# Mutating a minibinder against the ChrR cupin-like domain protein

The target is the ChrR cupin-like domain protein from Gammaproteobacteria.

Target sequence: MIIPFMKENIKWSKTPFSGVEFCWLSEKTENGRTAILKFDDHAELPLHNHPGWEQIYVLEGRLQINSEIYKTNDFALIEGKTDHSILALEPSKYITISQIEGVNIIE

Starting minibinder: GKKMIEFSLNLTEKQLDEFLEAVEEYVDYAAEKYEEDPETAYEVLKQIKDSIVKDENDPDSYKVEITIPEDDEIAYKILAAALILQ

Computed backbone of the complex, before any changes:
Amino acid sequence: MIIPFMKENIKWSKTPFSGVEFCWLSEKTENGRTAILKFDDHAELPLHNHPGWEQIYVLEGRLQINSEIYKTNDFALIEGKTDHSILALEPSKYITISQIEGVNIIE
Amino acid sequence: GKKMIEFSLNLTEKQLDEFLEAVEEYVDYAAEKYEEDPETAYEVLKQIKDSIVKDENDPDSYKVEITIPEDDEIAYKILAAALILQ
Repeated sequence: MIIPFMKENIKWSKTPFSGVEFCWLSEKTENGRTAILKFDDHAELPLHNHPGWEQIYVLEGRLQINSEIYKTNDFALIEGKTDHSILALEPSKYITISQIEGVNIIE
Repeated sequence: GKKMIEFSLNLTEKQLDEFLEAVEEYVDYAAEKYEEDPETAYEVLKQIKDSIVKDENDPDSYKVEITIPEDDEIAYKILAAALILQ
């Protein structure tokens, strides 16, 4: 069975983090859930971790994840319980596939 | 005065159910961790439920719009944690 999601059906949700929006592209399953995110210039997600894993594929722009910069077509696997933050160095979009199972924001 | 933080979610029914479950888990966690009155923490969940609107133009679309004061740290932490990649 193929469950499609066409780009025309994206409805952006606003997060409490200014300039960070998302849309779920799939439902949550045992194999994770997929979202697309967009960051305005210099928008950020603060340092956080989660028990589960996350895989990030950059669609456009430049994102700093911790100490490394990721550009179009770059990829990161974030293993469970790994502290990370994300800062857009310019307007950016990425796909994430994740099985997060909660989150802890570190301040 | 105060700065307000807006949450504006567009969810399917299944995604809404999952979000509400996450909020319930974080309400319990926040009440215990921050020694808050549980009734105050559960008011966030009630506010979310009262703000749910079904989109009549899309068969499986729900909108949730919440505005909280920036200095309501408990509500902010519950909503932020429940939203990050659930």

All structures and binding effects here are computed predictions, not experimental measurements.

## The pairing strand and the third helix

Is the N10D variant predicted to hold the target as well as the starting design does?

Yes, about as well, so the mutation is not kept. In the binder's first strand, N10 rests against target K11 and hydrogen-bonds to the backbone of target W12. Aspartate lacks the amide donor and loses that bond, but keeps the K11 contact and a backbone bond to target S13. The lost bond appears dispensable.

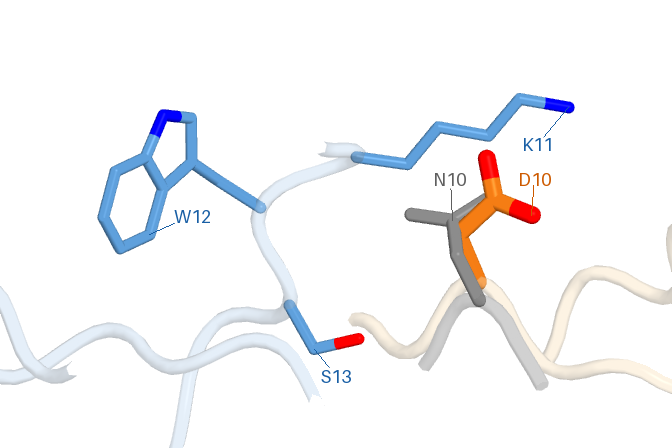
N10D, with the old side chain in gray, the new one in orange, and target K11, W12 and S13 in blue. Here and below, any dashes link polar atoms that lie close in one sampled model; the discussion ignores those that don't recur across predictions.

Should L9K/A80S go into the affinity-maturation round?

No; predicted binding falls sharply. Binder L9, on the strand, contacts target F22, and binder A80, in the third helix, contacts target F17. The variant cannot be placed reliably, so its contacts are unknown. Charged or polar groups probably suit these aromatic surfaces poorly.

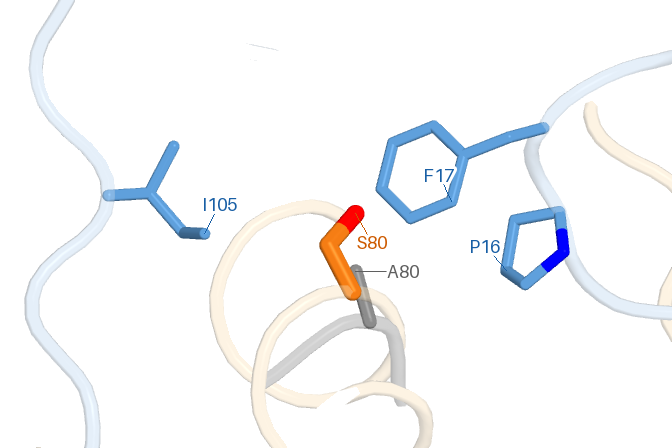
A80S beside target P16, F17 and I105.

Is E6D likely to harm binding?

No, it is predicted to be neutral, and the starting design stays. Either acid at this strand position only grazes target K14 and T15, so shortening it probably costs little.

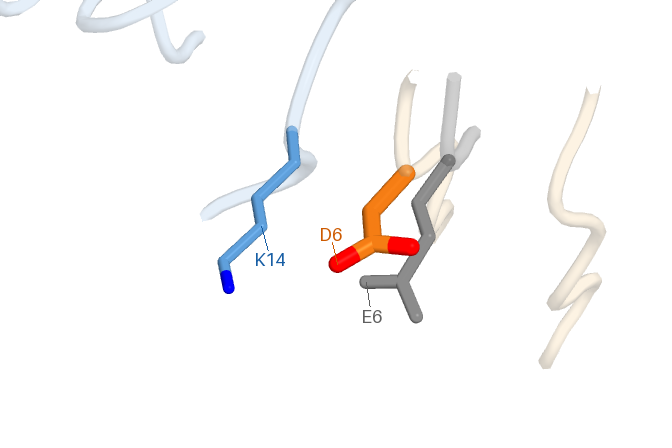
E6D beside target K14.

Is the computed effect of L9Q/A80Y on affinity enhancing, neutral or detrimental?

Strongly detrimental, and no dependable complex emerges. Glutamine puts a polar amide where leucine met target F22, and tyrosine may be too large for the space beside target F17. Either could be responsible.

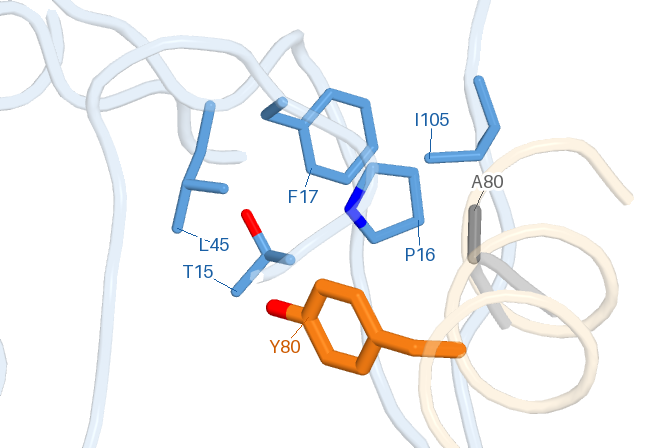
A80Y among target T15, P16, F17, L45 and I105.

Is L83V/Q86M a predicted improvement over the best design so far?

No, it is on par and is set aside. In the third helix, V83 retains leucine's contact with target F22 and adds target T15 and P16. At the binder's tail, M86 keeps target W24, reaches F22 and bonds through its backbone to target R33. The extra contacts bring no evident advantage.

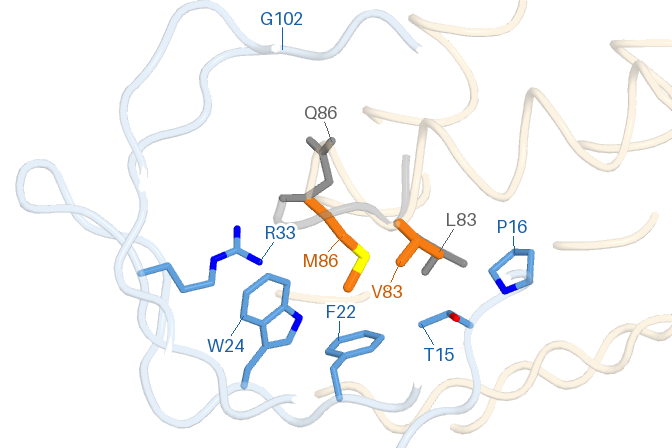
L83V/Q86M with target T15, P16, F22, W24 and R33.

## The strand and its neighboring loops

Does S8R/N10Y sort as a stronger binder, a weaker binder or no change in the predictions?

Stronger, and both mutations are carried forward. Like serine, R8 pairs its backbone with target K14, and despite the nearby like charge it adds a hydrogen bond to the backbone of target W12. Y10 trades asparagine's bond to W12 for packing against it, a natural role for an aromatic ring. Farther along, binder T12 bonds to target E27, and binder K14 to the backbone of target K28. This step cannot divide the credit between the mutations.

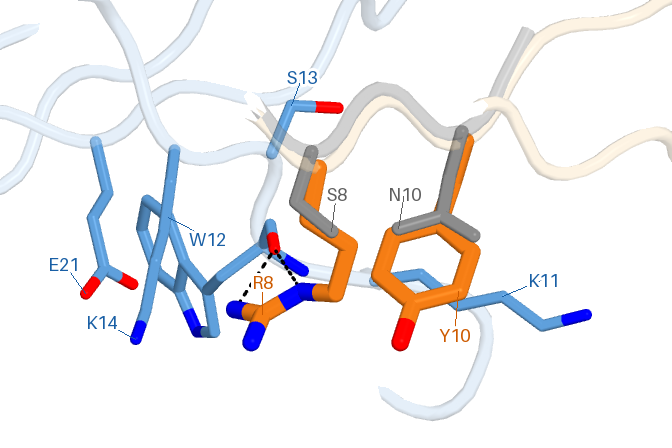
S8R/N10Y with target K11, W12, S13 and K14.

Is the I5Y/Y10Q variant expected to hold on as well as the best design so far?

No, far less well, with no trustworthy bound arrangement. On the strand, I5 sat against target P16, and Y10 against target K11 and W12. Crowding the proline or removing the ring at position 10 might explain the loss.

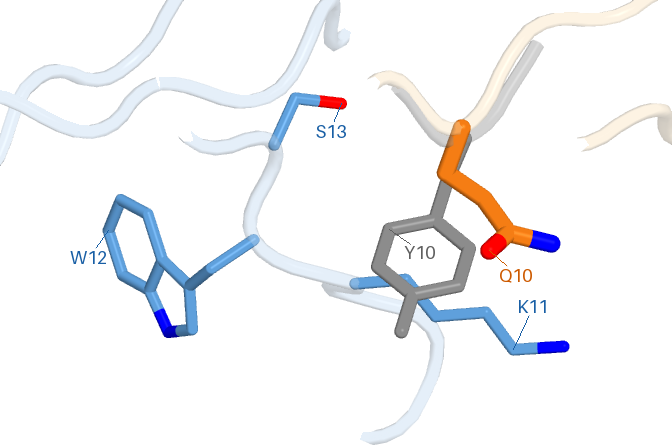
Y10Q beside target K11, W12 and S13.

Does R8E/A80I belong in affinity maturation?

No; it undermines predicted binding. E8 turns the like-charge pairing with target K14 into a salt bridge, but arginine's bond to target W12 goes, as do binder E6's own bridge to K14 and bonds to target E27 and K28. I80 reaches beyond target F17 to P16 and I105. The new bridge may merely replace an old one, while the larger helix residue may disturb the fit.

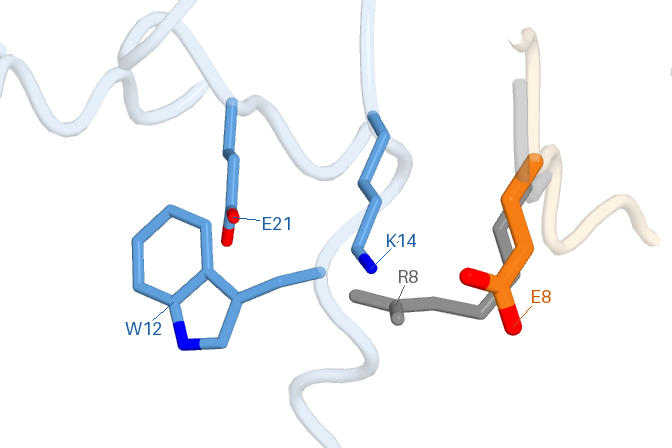
R8E with target W12, K14 and E21.

Is Y10L/L85M likely to be harmful to binding?

Yes, the predicted harm is large. L10 keeps target K11 and S13 but loses tyrosine's packing on W12. In the third helix, L85 rested on target G102, which methionine only brushes. Bonds to target E27 and K28 also vanish. The result fits a useful role for the tyrosine without isolating it.

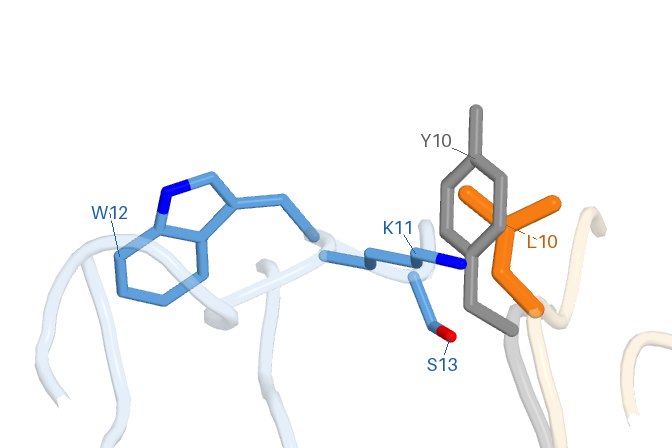
Y10L beside target K11, W12 and S13.

How does the modelled affinity effect of L9F/T12K classify: enhancing, neutral or detrimental?

Severely detrimental, with no reliable placement on the target. Phenylalanine may be too bulky where L9 meets target F22. In the loop after the strand, lysine replaces a threonine that bonded to target E27. Its charge looks complementary, but that does not rescue the pair.

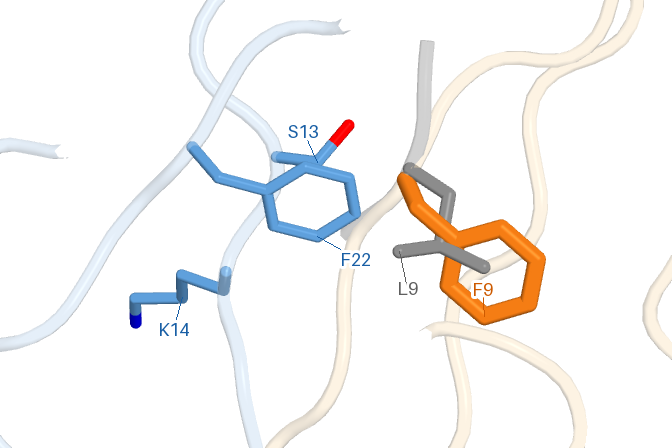
L9F beside target S13, K14 and F22.

Does E18K improve on the best design so far in predicted binding?

No, it is a setback. E18, in the first helix, lightly touches target K28 and R33. Lysine makes no lasting contact there, and binder K14 loses its bond to target K28. Repulsion from this positive patch is a plausible cause.

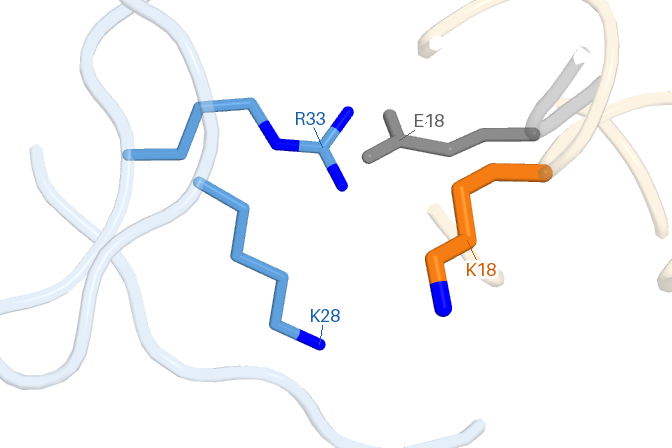
E18K beside target K28 and R33.

## Around the target's proline and aromatic residues

Which predicted bin fits F7V: stronger binder, weaker binder or no change?

Stronger binder, by a wide margin, and it is carried forward. On the strand, F7 lay against target T15 and P16, whereas valine touches only P16. Binder E18 and Q86 gain packing on target K28 and W24 respectively, although binder D55 loses its salt bridge to target K11. Valine is compact and favors strands, so it may let the whole interface settle better.

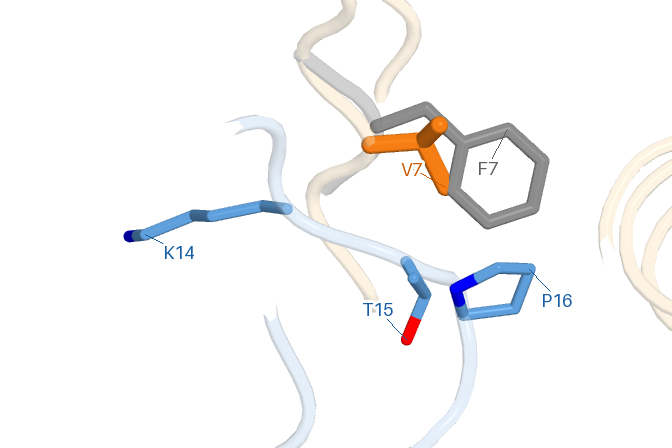
F7V beside target K14, T15 and P16.

Does the L11F/L83F variant keep as good a modelled grip on the target?

No, it holds less well. On the strand, L11 skimmed target W24, while F11 finds no steady partner. F83 keeps target F22 but exchanges P16 for T15 and F17, and binder T12 stops packing on target E27. The rigid rings may fit less easily than the leucines.

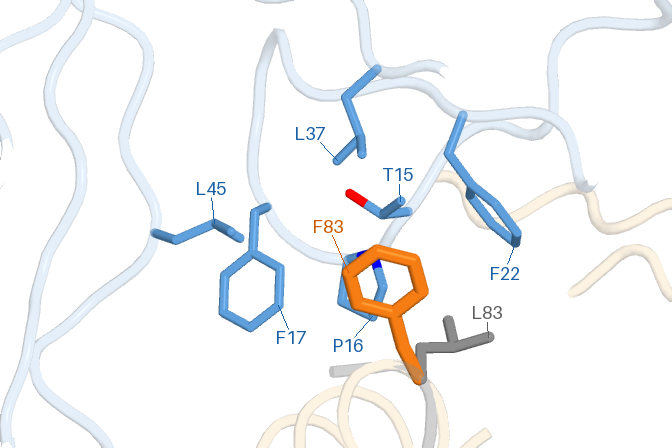
L83F among target T15, P16, F17 and F22.

Should Q15M/L83H advance to affinity maturation?

No; computed binding is far weaker. Q15, in the first helix, lay against target W24 and E27 and hydrogen-bonded to E27, a bond methionine cannot donate. The binder shifts, M15 lands on target E44 and P46, and neighboring contacts with E27 and K28 are lost. H83 retains target P16 and F22 and adds T15, though its polar ring may suit them poorly.

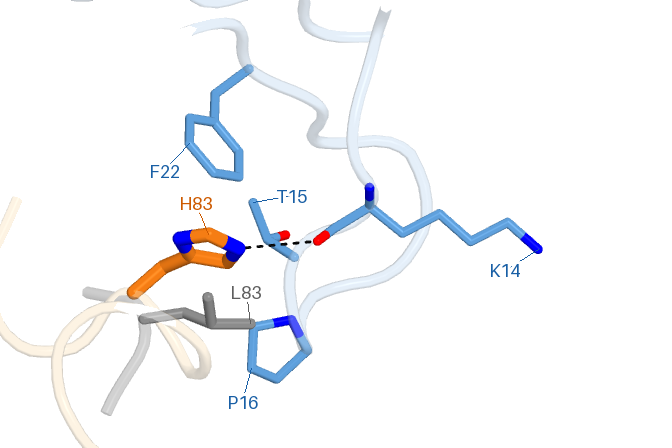
L83H with target K14, T15, P16 and F22.

## The end of the third helix

Is L85W expected to hurt binding?

No, it looks neutral, and it is not kept. Leucine touched target V103. Tryptophan also reaches target H48 and H50 and bonds to the backbone of N49, while binder Q86 loses target W24. There seems to be room for bulk here, but no net reward.

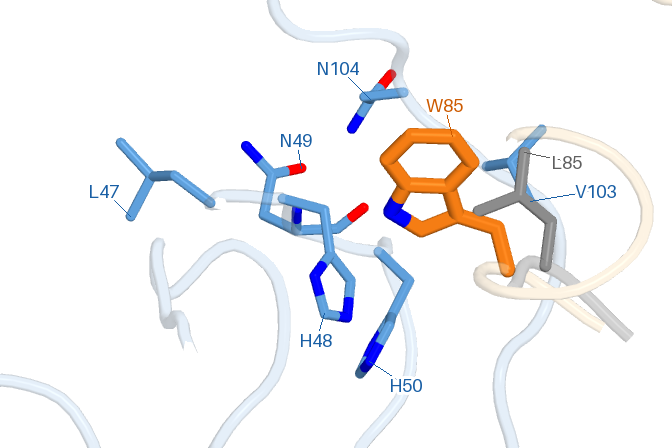
L85W with target H48, N49, H50 and V103.

Is I84L/L85S enhancing, neutral or detrimental for predicted affinity?

Enhancing, and both mutations are carried forward. L84 keeps isoleucine's contacts with target F17, H48, V103 and I105 and adds L45 and P46, suggesting that its branching fills this largely hydrophobic pocket better. S85 stays on V103 and gains packing and a backbone-to-backbone bond with target G102, perhaps because a small residue allows a closer approach. The bridge from binder D55 to target K11 also returns. Neither mutation is tested alone.

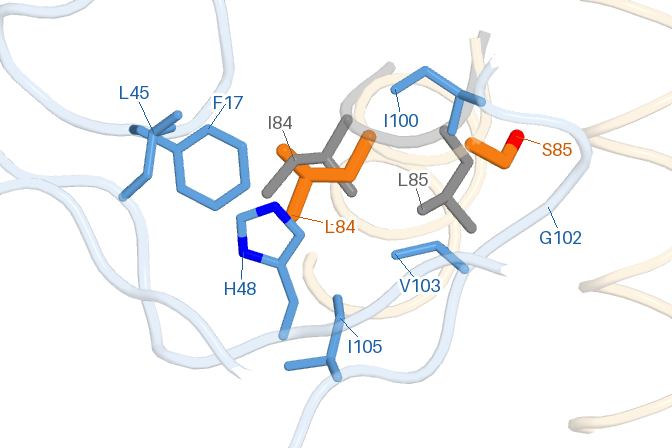
I84L/L85S among target F17, L45, H48, G102, V103 and I105.

Is A80Q/L83W predicted to bind better than the best design so far?

No, it is far worse. Q80 still meets target F17, and W83 still meets target T15, P16 and F22, so the local contacts do not explain the drop. However, binder T12 and K14 lose their hold on target E27 and K28, which suggests that added bulk on the helix disturbs the interface farther away.

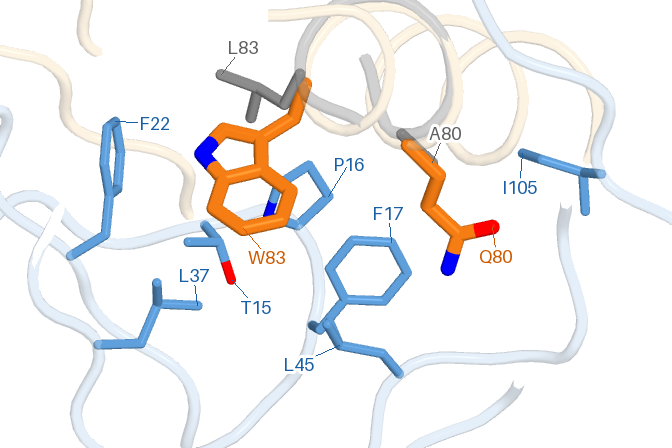
A80Q/L83W among target T15, P16, F17 and F22.

## What the target wants from a binder

The best design overall carries F7V/S8R/N10Y/I84L/L85S. It is predicted to bind far better than the start, with a confidently modelled interface.

Final sequence: GKKMIEVRLYLTEKQLDEFLEAVEEYVDYAAEKYEEDPETAYEVLKQIKDSIVKDENDPDSYKVEITIPEDDEIAYKILAAALLSQ

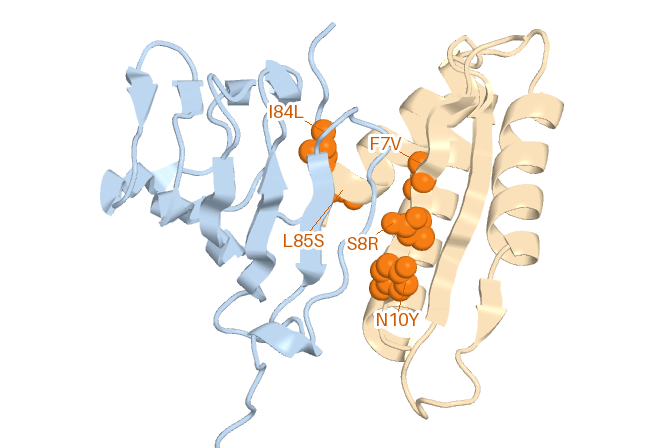
The final complex, with the target in pale blue, the binder in pale orange and side chains that differ from the start as orange spheres.

The predictions favor a binder strand that pairs with the backbone of target K14, placing compact V7 on target P16 and L9 on target F22. They favor R8 and Y10 together, with the ring against target K11 and W12. Beyond the strand, they favor polar side chains at binder T12, K14 and Q15 that bond to target E27 and K28, and an acid at position 18 facing target R33.

On the third helix, the preferred pattern is a small A80 against target F17, a modest aliphatic residue at 83, and leucine at 84 in the hydrophobic pocket, accompanied by serine at 85 beside target G102.

The predictions argue against lysine at 18. They also discourage replacing L9 or A80 and putting a ring at 83, although those lessons come only from paired mutations. Extra contacts alone are a poor guide: several weaker variants gain some locally while losing those at target E27 or K28.